Mutations in a nanobody directed at a Bacillus DUF2262 protein

The target was a DUF2262 domain-containing protein from Bacillus, with the sequence: SLRTANQLMQEQAKWDSSIKSFAANQLIDLAKDRKEQDESAEKQEELTLNQFISRISLESLHVYPQGEFEVYYHDGDLFWGHVIIVTGNINGSFHDAHIAG

The starting nanobody, numbered sequentially along its chain, was: QVQLVESGGGLVQPGGSLRLSCAASGSIFIFDLMGWYRQAPGEQRESVASMTKRGRTNYADSVKGRFTISRDNAKNTVALQMNSLKPEDTAVYYCHARRLSRHEYLSYWGQGTQVTVSS

Computed backbone of the complex, before any changes:
Amino acid sequence: SLRTANQLMQEQAKWDSSIKSFAANQLIDLAKDRKEQDESAEKQEELTLNQFISRISLESLHVYPQGEFEVYYHDGDLFWGHVIIVTGNINGSFHDAHIAG
Amino acid sequence: QVQLVESGGGLVQPGGSLRLSCAASGSIFIFDLMGWYRQAPGEQRESVASMTKRGRTNYADSVKGRFTISRDNAKNTVALQMNSLKPEDTAVYYCHARRLSRHEYLSYWGQGTQVTVSS
């Protein structure tokens, strides 16, 4: 809704940080597995949550009734250019983080 | 095509145990992620436990120490050992599997199996 979109826009830095953290926690293990498959195990440094968060960037925000939203992130090549999607509600509950595309 | 079939649900008293199993058929690849979600009536589906192809595990805080996920990559199976069950664990449990490649991201869900924890 318009109210949900306005609230998210006014506090963008705060909600963006929270949503990225959720996405990182949900998806970092998959990103680590992909990295290990693509790179030599002998010289690999472990991908960190902060590195995950710093590599993804906001693409778009979609708002729905009852405070529901979907946020799309560019994946920063963590997943070959697929899109990261986080769904949740403005009340602070996040439902899922997944990859599409 | 790919189908996920769950088993092992049922009715159990608080403090009891159940073991859920899920077998994938029709797949020629090892899934990059297999795991379990659950949904209680009127609630959103939530992640319970997952394990990557290379053995990394993640658990919801509410089940840590009580639930253990395991998988057999060669058979494309995943299991969830649920100990010390509580009424709050009552839900339909869904097997979930994900395939991630350079060109596609595929997600598969089972039909669900009911777990009821009640005295």

All structures and binding outcomes were predicted by computer, and none was measured.

The first mutant combined N58H in CDR2 with R98A in CDR3 and was predicted to boost binding. N58 had only grazed target N25 and D29, whereas histidine lay against target N25 and Q26, hydrogen bonding to Q26 and the N25 backbone. R98A removed only marginal contacts. The histidine offered the more visible explanation, although either mutation could have contributed, and both entered the working design.

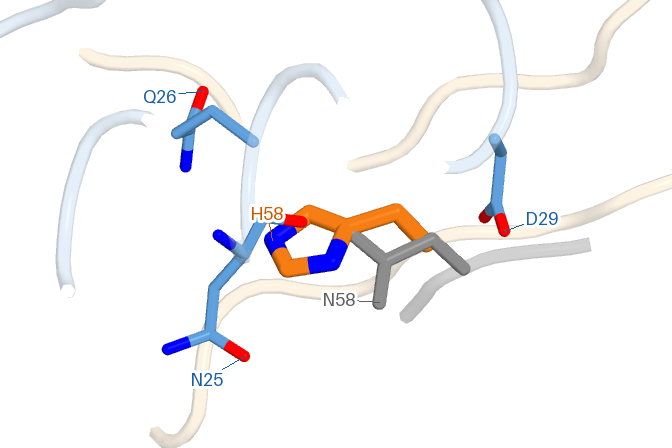
N58H is shown beside target N25, Q26 and D29, with the old side chain gray, the new one orange and target residues blue. In every panel, a dashed line is a polar contact in that particular model; the discussion ignores those that don't recur across predictions.

Pairing K53S with the reversion H58N was expected to hurt. The K53 backbone had hydrogen bonded to target D33, which serine scarcely reached. Asparagine at 58 kept a hydrogen bond to target Q26 but lost the other histidine contacts, so CDR2 appeared to loosen at two points.

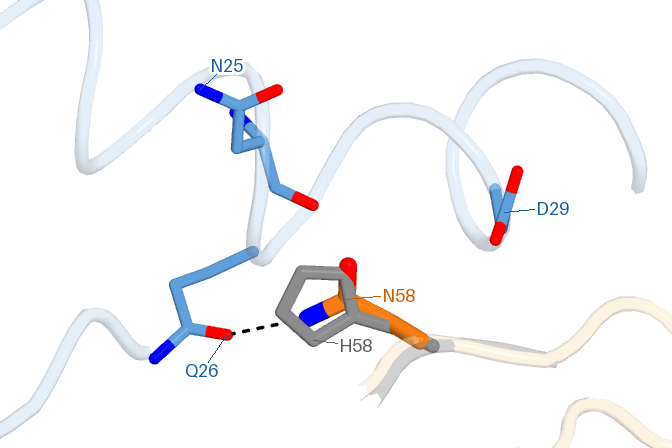
H58N is shown with target N25, Q26 and D29.

With D32L in CDR1 and R54S in CDR2, the modelled interface deteriorated sharply. D32 had only brushed target L30, while R54 had rested against target D33 and E36 and bonded to D33 through its backbone. The mutant could not be placed reliably. Removing a long, positive side chain from an acidic surface was a plausible cause, but D32L could not be excluded.

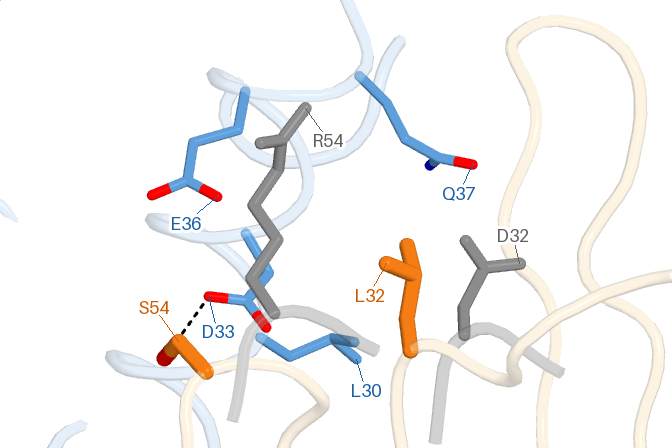
R54S and D32L are shown with target L30, D33, E36 and Q37.

R54K alone left predicted binding essentially unchanged. Lysine preserved the backbone hydrogen bond and the contacts with target D33 and E36, and formed a salt bridge with E36. Either long, basic side chain seemed to suit the site, and the working design kept arginine.

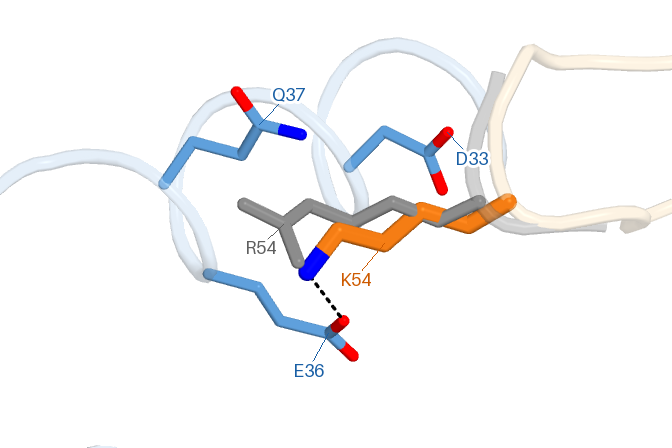
R54K is shown with target D33, E36 and Q37.

The combination of H58S and the CDR3 mutation S101L was computed to be neutral and was not retained. Serine gave up the hydrogen bonds to target N25 and Q26, while residue 101 kept its backbone bond to target H82. Either both mutations mattered little or their effects cancelled.

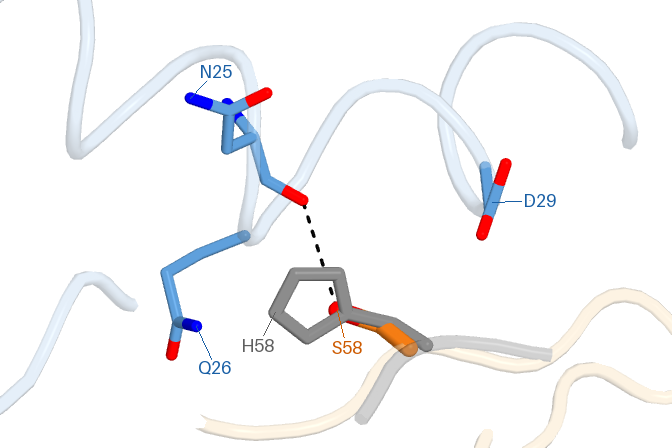
H58S is shown with target N25, Q26 and D29.

H58E together with H103Q was predicted to diminish binding. Glutamate lost the histidine's contacts and brought a negative charge close to target D29, where repulsion was likely. In CDR3, residue 103 only skimmed target H82 and G101 before and after, which pointed tentatively to position 58.

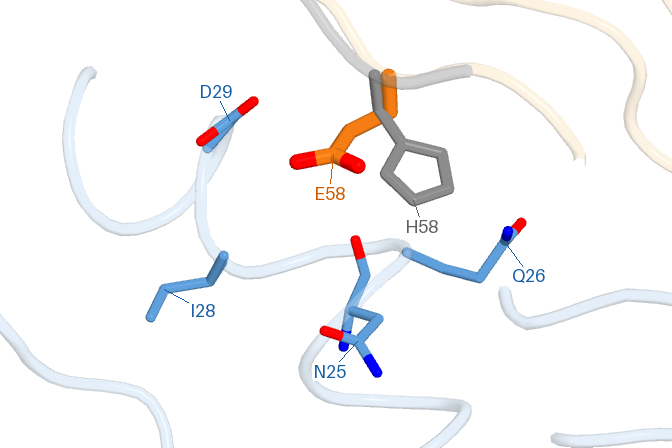
H58E is shown with target N25, Q26, I28 and D29.

A mutant carrying H58N and E104L was computed to be unfavorable. Asparagine made only faint contact with target N25, Q26 and D29, and binder residue 104 was peripheral as either glutamate or leucine. Both mutants that restored N58 had now fared worse, supporting a preference for histidine, though neither isolated it.

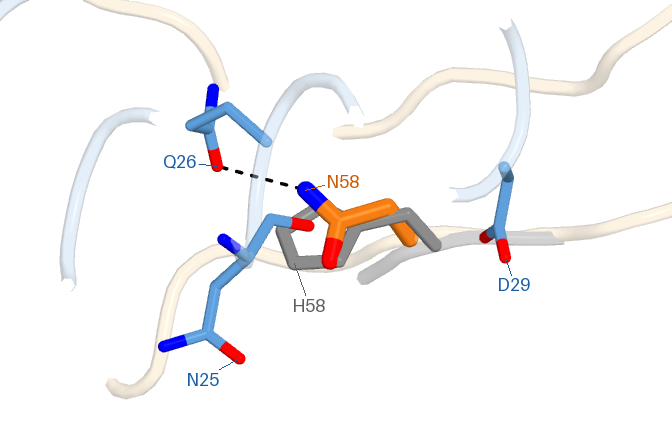
H58N is shown beside target N25, Q26 and D29.

The modelled interface held steady with H58F and S101V, and neither was adopted. Phenylalanine lay against target N25 and Q26 without hydrogen bonding, and valine kept the backbone bond to target H82. Binder S47 also gained a hydrogen bond to the backbone of target H95. A flat ring may have supplied much of what position 58 needed, or the other changes may have compensated.

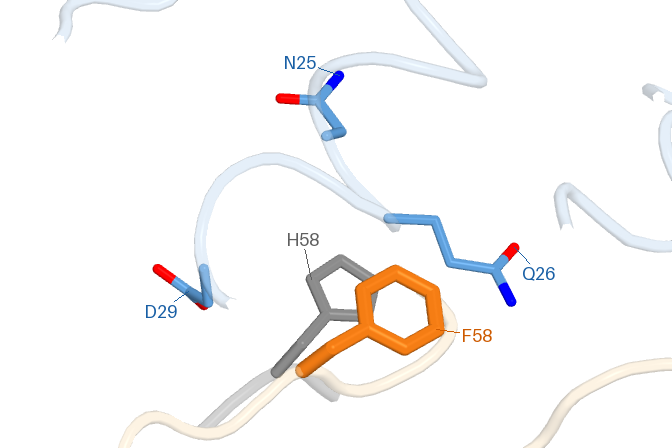
H58F is shown with target N25, Q26 and D29.

S101L on its own was expected to help, and it joined the working design. Serine and leucine made the same backbone hydrogen bond to target H82, so the contacts did not explain the gain. Leucine may have suited the nonpolar surroundings of target W80. In hindsight, its benefit had probably masked a cost of H58S.

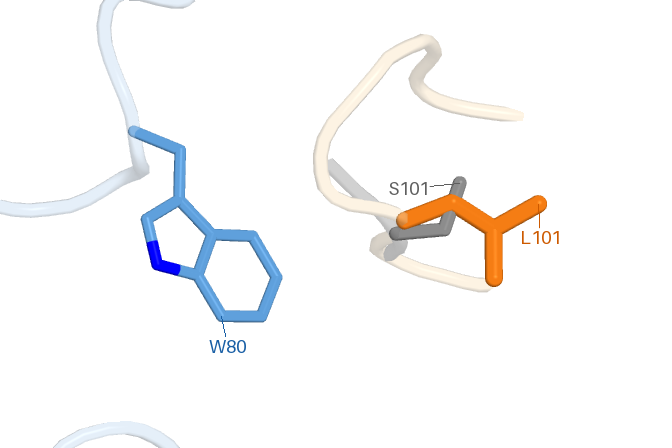
S101L is shown with target W80.

T52E in CDR2 with Y105S in CDR3 was predicted to diminish binding greatly, and no dependable arrangement of the complex emerged. T52 had sat against target D29 and D33, hydrogen bonding to the latter, and Y105 had covered target I99. Glutamate would crowd a negative charge between two aspartates, while serine would remove a hydrophobic contact. Either could have been responsible.

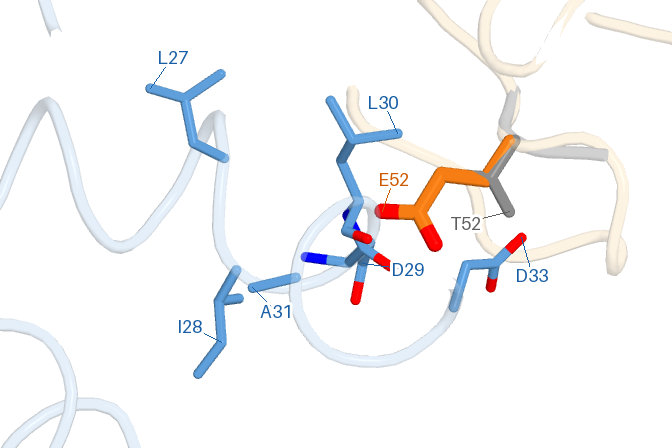
T52E is shown, with the mutant laid onto the earlier design's pose, among target L27, I28, D29, L30, A31 and D33.

Introducing L100N and Y105K was computed to be strongly unfavorable, again leaving the binding geometry uncertain. L100 had nestled among target L30, R34, F79 and W80, and Y105 had leaned on target I99. Polar and charged replacements presumably matched this largely hydrophobic surface poorly, although their separate effects were unknown.

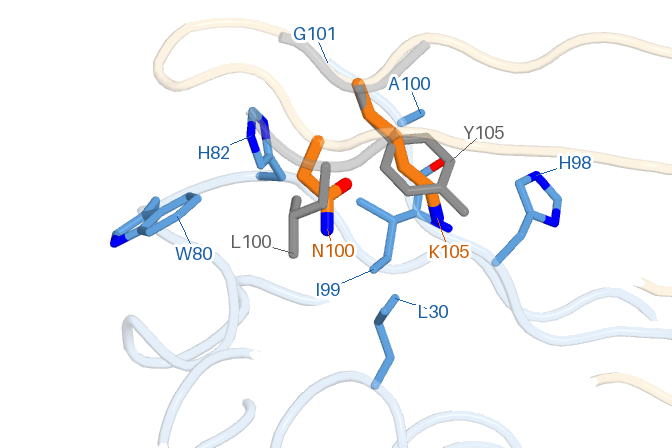
L100N and Y105K are shown, with the mutant laid onto the earlier design's pose, among target L30, W80, H82, H98, I99, A100 and G101.

The pair T52S and Y105F was expected to hurt considerably. Serine retained the hydrogen bond to target D33 but no longer fitted closely against it, while phenylalanine still met target I99. Binder R56 even gained a salt bridge with target E46. These modest shifts hardly accounted for so large a loss, which suggested that the threonine methyl, the tyrosine hydroxyl or both mattered more than the contacts showed.

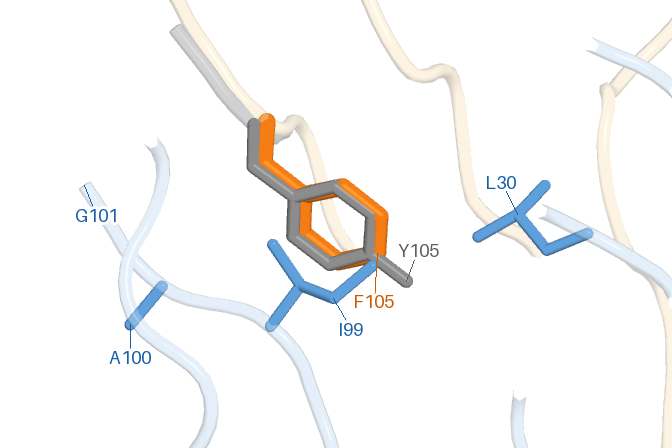
Y105F is shown with target L30, I99, A100 and G101.

With F29S in CDR1 and H103Q in CDR3, the modelled interface improved, and both mutations were carried forward. Binder residue 29 had no persistent target contact in either form, residue 103 still only skimmed target H82 and G101, and binder H58 lost its close fit against target N25. The contacts therefore gave no reason for the improvement, and neither mutation could be credited alone.

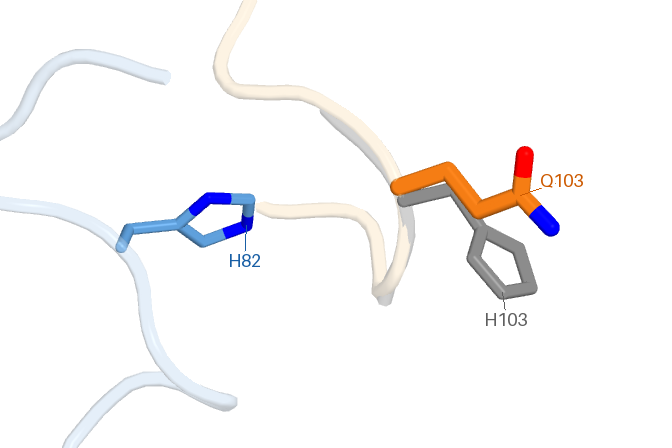
H103Q is shown with target H82.

R56P in CDR2 made no appreciable difference to predicted binding, and arginine stayed. Proline kept contact with target D29 but lost the salt bridges to D33 and E36, and the backbones of binder K53 and R54 released D33. Arginine had also lain near the positive target K32, so relief of that repulsion, or a stiffer loop, may have offset the losses.

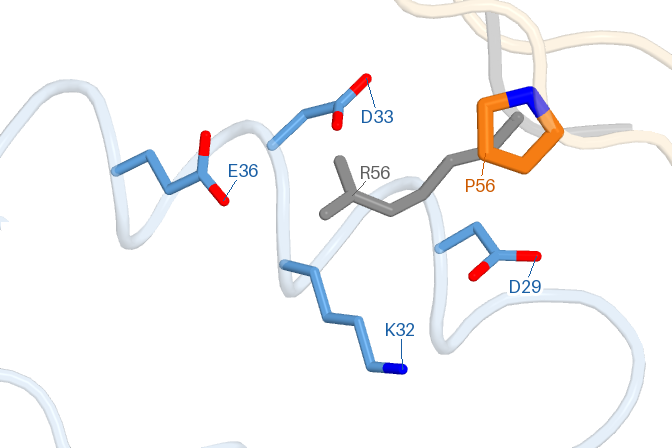
R56P is shown with target D29, K32, D33 and E36.

T52W combined with E104Y was computed to be highly unfavorable, and no credible placement of the nanobody was found. E104 had been marginal to the interface, whereas T52 had fitted closely against target D29 and D33. Tryptophan was probably too bulky for that space, though a contribution from E104Y remained possible.

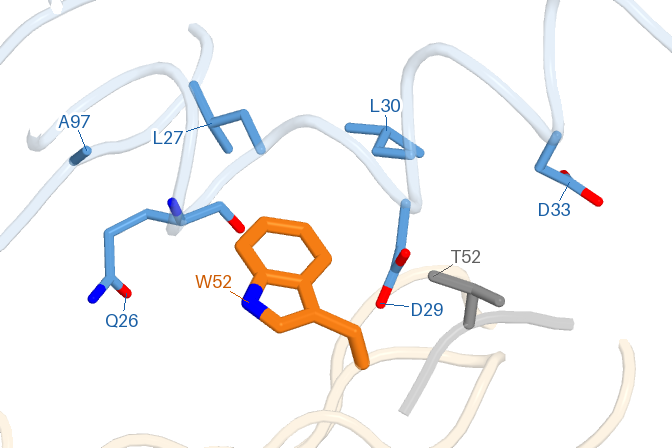
T52W is shown with target Q26, L27, D29, L30, D33 and A97.

The single mutation L100F was predicted to diminish binding. Phenylalanine kept contact with target L30 and reached I99, but lost R34, F79 and W80. Hydrophobicity alone was apparently insufficient, and the branched leucine seemed to fit this site better than a larger, flat ring.

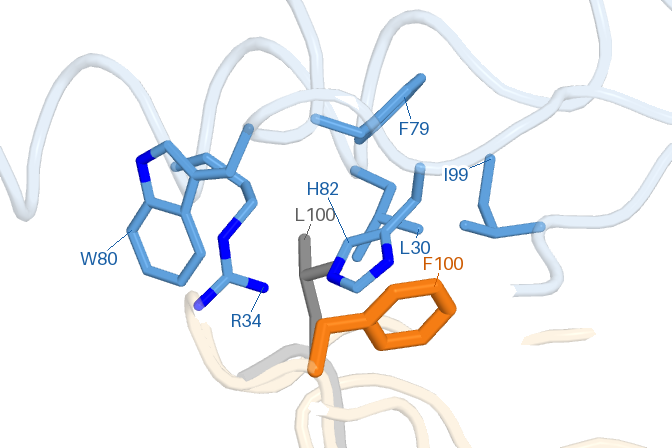
L100F is shown with target L30, R34, F79, W80, H82 and I99.

When R54Q and R56S were made together, the modelled interface deteriorated. Glutamine hydrogen bonded to target E36 and serine touched target D29, but the salt bridges of both arginines disappeared, as did the backbone bonds from binder residues 53 and 54 to target D33. Since R54K and R56P had each been tolerated, the loop may have needed a positive charge at one of these positions at least.

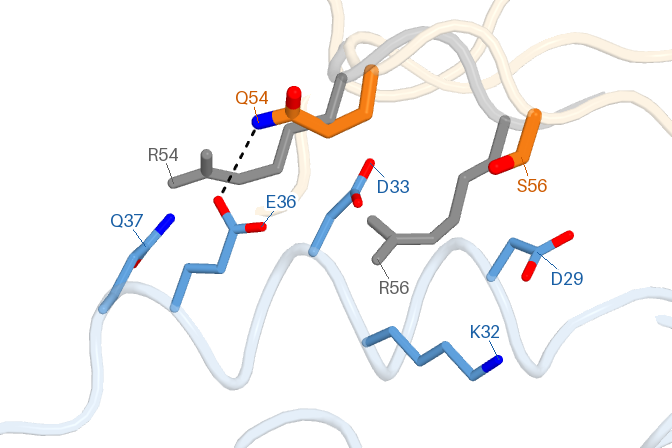
R54Q and R56S are shown with target D29, K32, D33, E36 and Q37.

The best design overall carried F29S, N58H, R98A, S101L and H103Q. It was predicted to bind far better than the starting nanobody, and its interface was modelled with confidence.

Its sequence was: QVQLVESGGGLVQPGGSLRLSCAASGSISIFDLMGWYRQAPGEQRESVASMTKRGRTHYADSVKGRFTISRDNAKNTVALQMNSLKPEDTAVYYCHAARLLRQEYLSYWGQGTQVTVSS

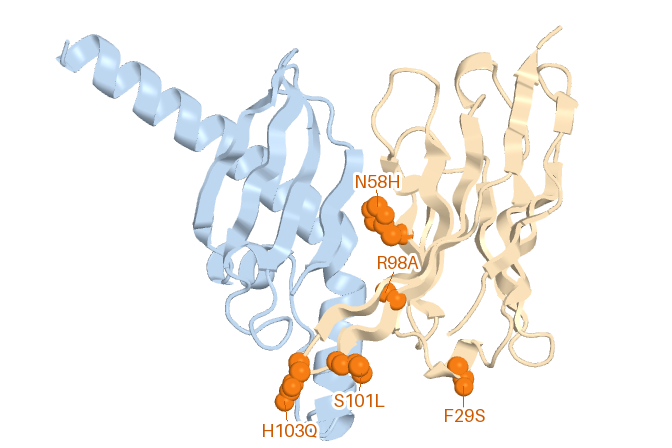
The final complex is shown with the target pale blue, the binder pale orange and the side chains that differ from the start as orange spheres.

Taken together, the predictions favored a binder that met the target's acidic helix with CDR2 and the adjoining hydrophobic surface with CDR3. In CDR2, this meant threonine at 52 against target D29 and D33, arginine or lysine at 54 near target E36, and histidine, or possibly another ring, at 58 beside target N25 and Q26. R56 was replaceable by proline despite its salt bridges. In CDR3, it meant leucine at 100 among target L30, R34, F79 and W80, leucine at 101 with its backbone bonded to target H82, and tyrosine at 105 on target I99. Binder R102 also met target W80, and framework residues Y37, Q44, E46 and S47 engaged the target strand at H95 and D96, but these positions were never varied.

The predictions disfavored phenylalanine at 100. On the less certain evidence of paired mutations, they also argued against replacing T52 or Y105 even conservatively, making position 100 polar, placing an acidic side chain near target D29, and removing both positive charges at 54 and 56.